Researcher: The target is a DUF86 domain-containing protein from Planctomycetota: MQRDKGLLLDMKRAAMLILQFAEQMSFDKFRSDLKTQSAIIHQFLVIGEVAKLLSEDFRKSNPEIPWSAMARMRDKLIHHYRGVDLREIWNAAELEISKLLSFLNKHLPEQ

The starting nanobody, numbered sequentially, is: QVQLVESGGGVVQPGRSLRLSCAASGSDVVYLNMGWYRQAPGKQRELVASINIILGTTNYADSVKGRFTISRDNSKNTMYLQMNSLKPEDTAVYYCYARVHDLEIPSLSAREDYWGQGTQVTVSS

Modelled complex:
Amino acid sequence: MQRDKGLLLDMKRAAMLILQFAEQMSFDKFRSDLKTQSAIIHQFLVIGEVAKLLSEDFRKSNPEIPWSAMARMRDKLIHHYRGVDLREIWNAAELEISKLLSFLNKHLPEQ
Amino acid sequence: QVQLVESGGGVVQPGRSLRLSCAASGSDVVYLNMGWYRQAPGKQRELVASINIILGTTNYADSVKGRFTISRDNSKNTMYLQMNSLKPEDTAVYYCYARVHDLEIPSLSAREDYWGQGTQVTVSS
Repeated sequence: MQRDKGLLLDMKRAAMLILQFAEQMSFDKFRSDLKTQSAIIHQFLVIGEVAKLLSEDFRKSNPEIPWSAMARMRDKLIHHYRGVDLREIWNAAELEISKLLSFLNKHLPEQ
Repeated sequence: QVQLVESGGGVVQPGRSLRLSCAASGSDVVYLNMGWYRQAPGKQRELVASINIILGTTNYADSVKGRFTISRDNSKNTMYLQMNSLKPEDTAVYYCYARVHDLEIPSLSAREDYWGQGTQVTVSS
């Protein structure tokens, strides 16, 4: 329980960093920006690691979050770095991070 | 929608202090950056201080470094500017600023800038 809270705070920080790194950026710019690509991919590795480390009870209690998909994305990024699908990464940043942050804000005390 | 309300402005003598507050309220959002700008009569609006909400880093205009301190309340959504050793050249309307991401819209384009209405600070003998 205390360990899950610390993990969720790490996940929230990583998700917020993805938004920061993608600020004022299009996919076309992202595709050519190796620093931003690396920064965002690193944060997705953190998110996926947290998804693997959260307690089974917490994950089962919150099935609306695709914990397994997040963990699989991390594994894909580690094992197939050269074959990274930048569109997939960008789509996750664009479409899923806001949903994850909404969930995290509801489960974490404000400040 | 985010609403920003400033308070704490007023008239003070040189060398004195003021503390500005900015209360932020609104829909389900993530605050990315907050800060203070000021505009003196006949001048363009200039950055005074900002805080990156994610990284916690602060930035100050050279003219206020060492005199002004930006901070955020632990209860979130309230930001402060402590203004010490005030000078006549600090006379301006001070505006609270926030950049947010609206969590109800799952798109990176949901980032918006919000400004307060401003609070007057006057430093005169």

Modeller: Every structure and binding outcome here is computed rather than measured.

Researcher: Is the candidate with N to L at position 52 and I to F at 54, in CDR2, better, worse or tied?

Modeller: Far worse, by prediction. The starting binder's N52 hydrogen-bonds to target Q20, and I54 rests against target M16, L17 and Q20. The candidate has no reliable pose, and the substitutions' effects can't be separated.

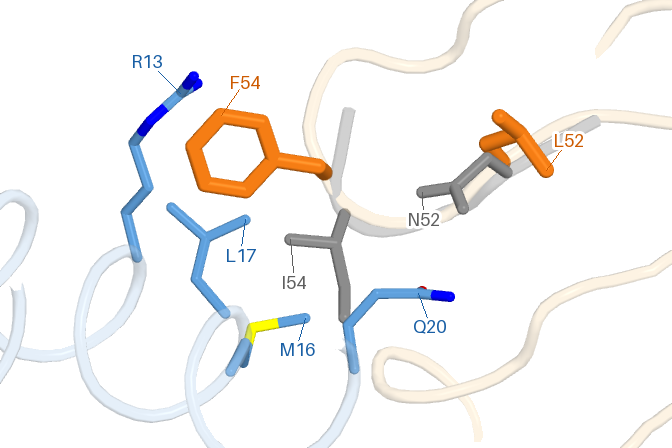
Substitutions to L52 and F54, overlaid on the earlier pose near target M16, L17 and Q20, with old side chains gray, new ones orange and target residues blue. Each close-up shows one of several predicted models, with close polar atoms joined by dashes; the text follows the consensus of the predictions, so the two can differ.

Researcher: Do R to G at position 111 and E to K at 112, in CDR3, improve or worsen binding?

Modeller: They improve predicted binding, making this the current lead. R111 gives up contact with target E23 and a hydrogen bond to target L19's backbone. Neither new residue makes lasting contact, but binder L32 and H101 now reach E23, perhaps because removing arginine makes room.

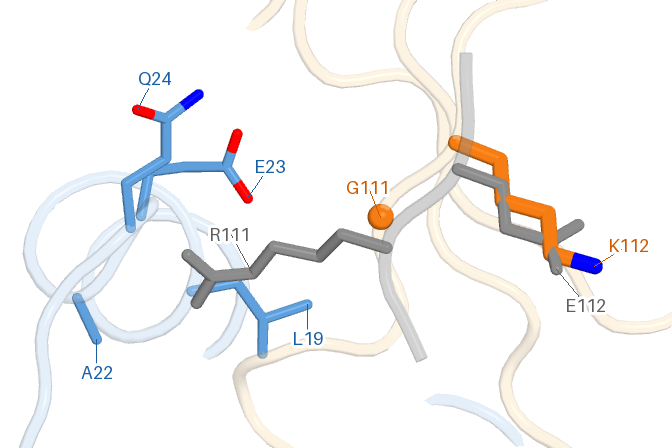
Substitutions to G111 and K112, with target L19, A22, E23 and Q24.

Researcher: Are N to D at position 52, R to Y at 99, I to R at 105 and L to P at 108 a help or a liability?

Modeller: A severe predicted liability, with no convincing placement. In CDR3, R99's salt bridge to target E23 and L108's packing around target W90 are both at stake; losing either could matter.

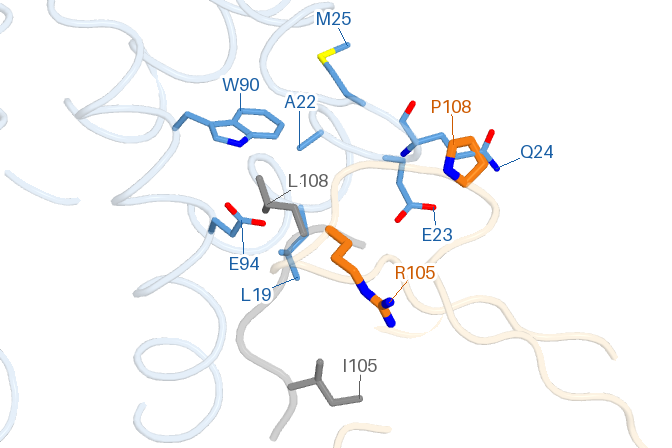
Substitutions to P108 and R105, overlaid on the earlier pose near target A22, W90 and E94.

Researcher: How would you tag L to Y at position 55, in CDR2?

Modeller: A predicted tie, so leucine stays. It grazes target R13, L17 and Q20, while tyrosine settles against L17. Binder L32 trades target E23 for M16, and framework N74 reaches target Q111, without evident net benefit.

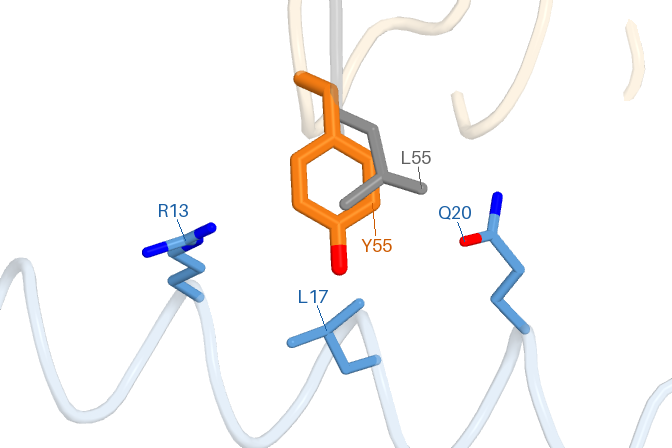
The substitution to Y55, with target R13, L17 and Q20.

Researcher: Does binding improve or worsen with L to F at position 32, N to D at 52, I to V at 54 and L to D at 55?

Modeller: It worsens sharply in the prediction. L32, in CDR1, lies against target L19 and E23, while I54 covers target R13, M16, L17 and Q20. Reshaping them may spoil the fit, but there is no dependable pose to check.

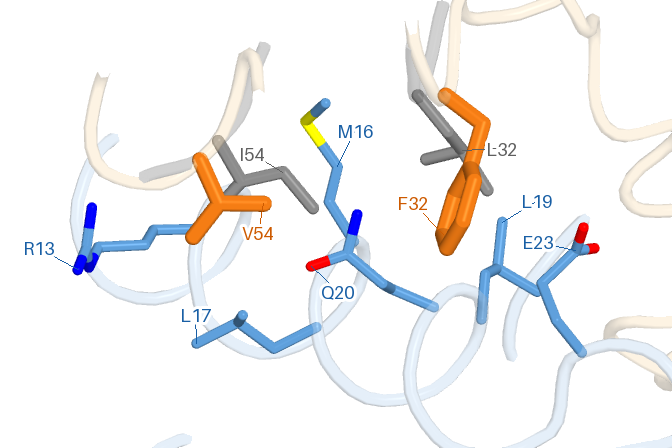
Substitutions to V54 and F32, overlaid on the earlier pose near target M16, L17, L19 and E23.

Researcher: Does S to E at position 107, in CDR3, help, or is it a liability?

Modeller: It's a predicted liability. Serine brushes target E94 and S98; glutamate brushes only E94, where like charges may repel. Hydrogen bonds also disappear between binder H101 and target E23, and between binder I105's backbone and target S98.

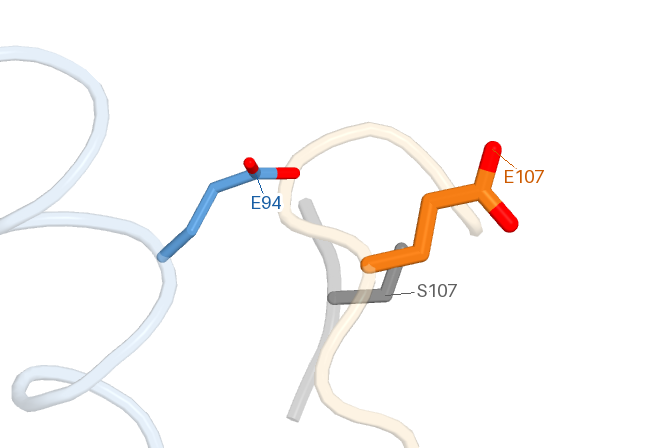
The substitution to E107, with target E94.

Researcher: Better, worse or tied for Y to F at position 31, in CDR1?

Modeller: Better, as modelled, and it becomes the current lead. With or without its hydroxyl, the ring only skims target M16, so local contacts don't explain the gain. Elsewhere, binder L108 gains a backbone hydrogen bond to target E94, and binder L32 leaves target E23.

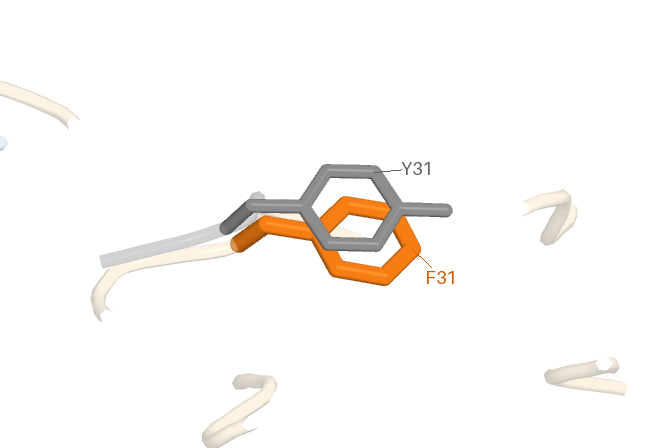
The substitution to F31, with no target residue close enough to draw.

Researcher: Can you tell me whether L to T at position 103 with L to W at 108 improves or worsens binding?

Modeller: It greatly worsens predicted binding, leaving no trustworthy pose. In CDR3, L103 sits against target S98, L101 and S102, and L108 against target W90, A93 and E94. Threonine may be too small and polar, or tryptophan too bulky.

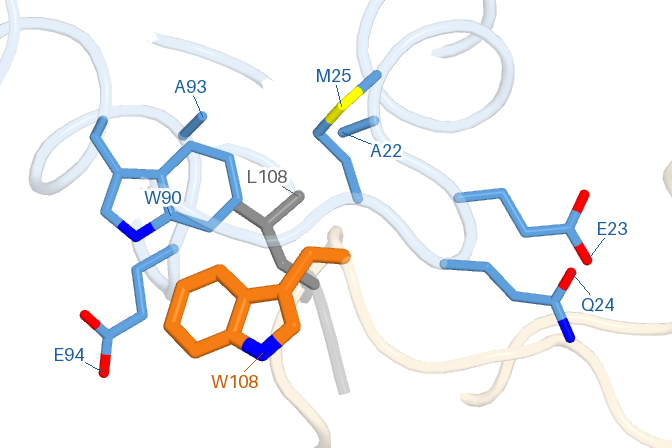
The substitution to W108, with target A22, W90, A93 and E94.

Researcher: Do F to Y at position 31, L to D at 55, H to Y at 101 and E to S at 104 help or hurt?

Modeller: They help predicted binding, and all enter the current lead, restoring Y31, which still skims target M16. In CDR3, Y101 keeps histidine's packing against target L19 but not its hydrogen bond to target E23. D55 and S104 make no persistent contact, and binder L108 loses its backbone hydrogen bond. These contacts neither explain the gain nor single out a substitution.

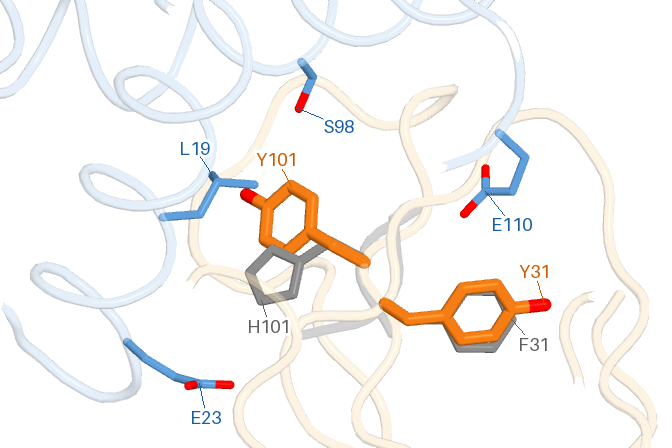
Substitutions to Y101 and Y31, with target L19, E23, S98 and E110.

Researcher: Which tag fits L to N at position 108?

Modeller: Far worse, by prediction. Leucine contacts target A22, W90, A93 and E94; asparagine loses both alanines, and binder L32 loses its packing against target M16 and L19. This lone substitution suggests that a polar amide poorly replaces leucine on this largely nonpolar patch.

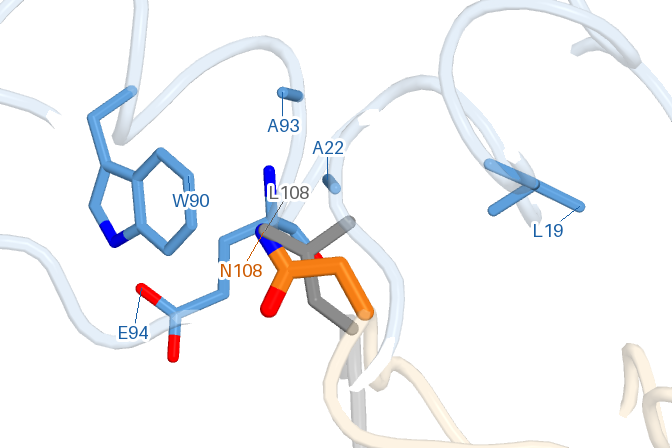
The substitution to N108, with target A22, W90, A93 and E94.

Researcher: Do N to D at position 52, I to V at 54, S to R at 107 and G to R at 111 improve or worsen binding?

Modeller: They worsen modelled binding considerably, and the pose is uncertain. Valine may cover target M16 and L17 less fully, while arginine could disturb S107's backbone hydrogen bond with target E94.

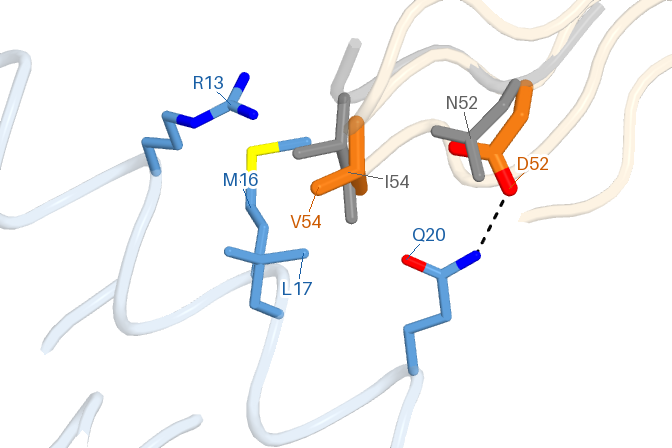
Substitutions to V54 and D52, with target R13, M16, L17 and Q20.

Researcher: Is V to N at position 30 with L to Y at 32 an asset or a liability?

Modeller: A large predicted liability, with no settled pose. V30 lightly touches target M16, L19, L101 and N105, and L32 nestles against target M16, L19 and Q20. Added polarity or bulk in CDR1 may suit this mostly hydrophobic surface poorly.

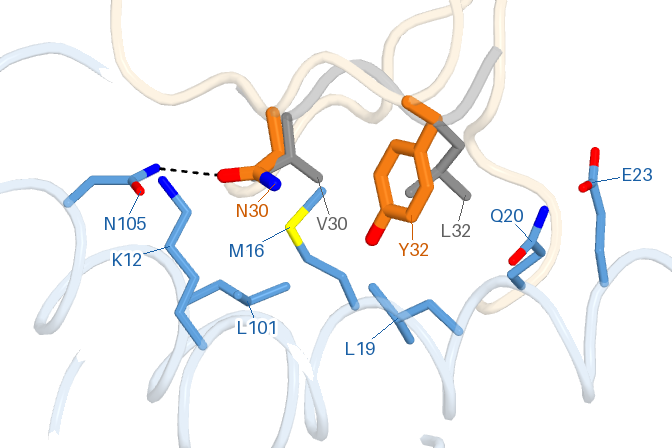
Substitutions to Y32 and N30, with target M16, L19, Q20 and L101.

Researcher: Is I to Y at position 54 with L to M at 103 better, worse or tied?

Modeller: Far worse in the model, which cannot place it reliably. Tyrosine may crowd target M16, L17 and Q20, or flexible methionine may fit target L101 less snugly than leucine.

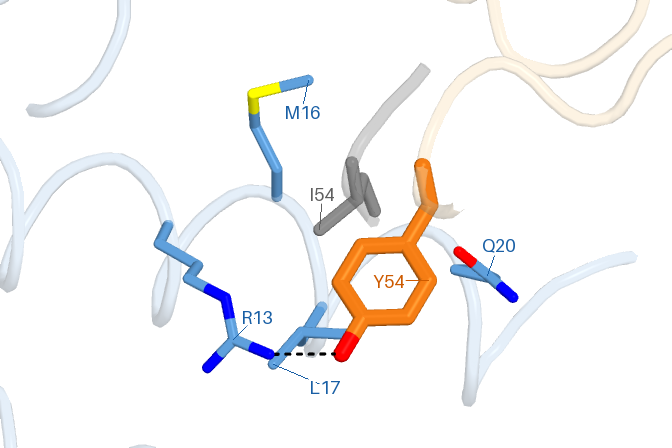
The substitution to Y54, with target R13, M16, L17 and Q20.

Researcher: Does binding improve or worsen with Y to G at position 31, R to K at 99, L to I at 103 and I to L at 105?

Modeller: Predicted binding worsens greatly, without a credible pose. Glycine may loosen CDR1, and even conservative substitutions could upset R99's salt bridge to target E23 or L103's fit against target L101.

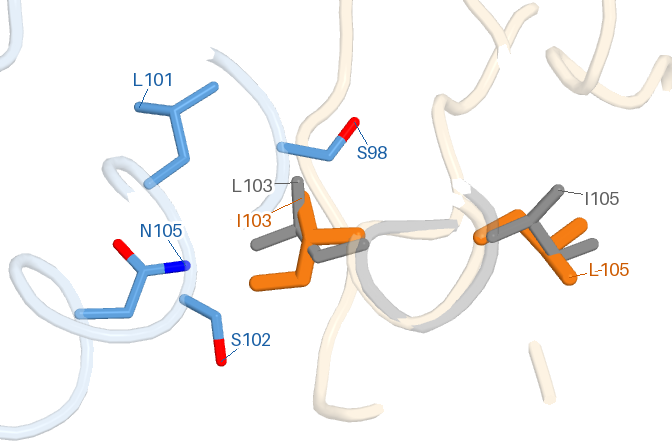
Substitutions to I103 and L105, with target S98, L101, S102 and N105.

Researcher: Do I to L at position 54, D to Q at 55, Y to N at 101 and L to Y at 103 help or hinder?

Modeller: They are expected to hinder binding severely. Side chains covering target M16, L19 and L101 change together, and with the pose unresolved, the cause stays open.

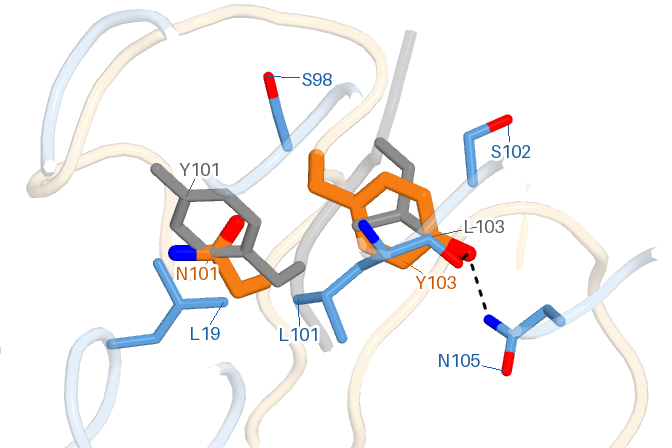
Substitutions to Y103 and N101, with target L19, S98, L101 and S102.

Researcher: How would you tag Y to R at position 101 with L to A at 103?

Modeller: Far worse, as computed, with no clear placement. Arginine brings charge where a ring meets target L19, and alanine removes most of the side chain contacting target L101. Either could cost hydrophobic packing.

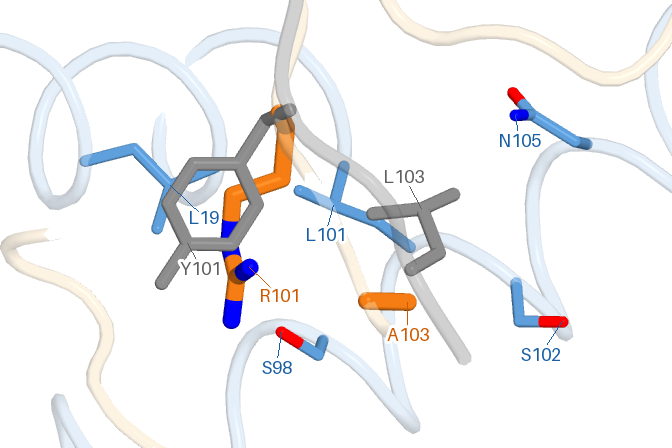
Substitutions to A103 and R101, overlaid on the earlier pose near target L19, S98 and L101.

Researcher: Do I to L at position 54, R to S at 99, P to T at 106 and S to D at 107 improve or worsen binding?

Modeller: They worsen it greatly in the prediction, and no reliable pose emerges. Serine cannot keep the salt bridge to target E23, aspartate may repel target E94, and losing proline may loosen CDR3.

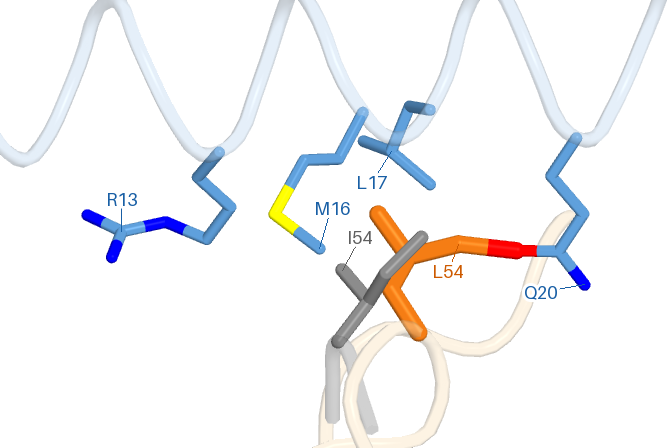
The substitution to L54, with target R13, M16, L17 and Q20.

Researcher: Which design is best overall?

Modeller: The current lead: QVQLVESGGGVVQPGRSLRLSCAASGSDVVYLNMGWYRQAPGKQRELVASINIIDGTTNYADSVKGRFTISRDNSKNTMYLQMNSLKPEDTAVYYCYARVYDLSIPSLSAGKDYWGQGTQVTVSS

It carries D55, Y101, S104, G111 and K112. Its predicted binding is far better than the start's, with moderate confidence in the interface.

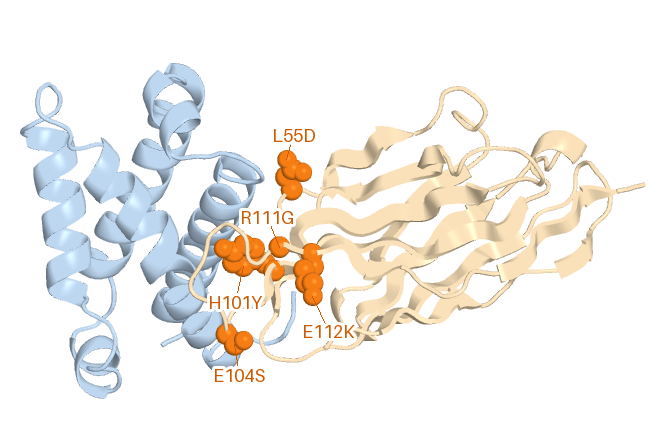
The final complex, with the target pale blue, the binder pale orange and side chains differing from the start as orange spheres.

Researcher: What does this target want from a binder?

Modeller: The predictions favor closely fitted hydrophobic side chains on its helices: binder L32 and I54 around target M16, binder Y101 on target L19, binder L103 on target L101, and binder L108 beside target W90. Of these, only L108 is tested alone.

Around them, the favored design keeps R99's salt bridge to target E23, D28's hydrogen bond to target S102, and backbone hydrogen bonds from V29, I105 and S107 to target N105, S98 and E94, respectively.

The predictions disfavor asparagine at binder position 108, glutamate at 107, and every tested combination altering 32, 52, 54, 99 or 103. The gains come with those residues intact, mostly through substitutions at the interface's edges.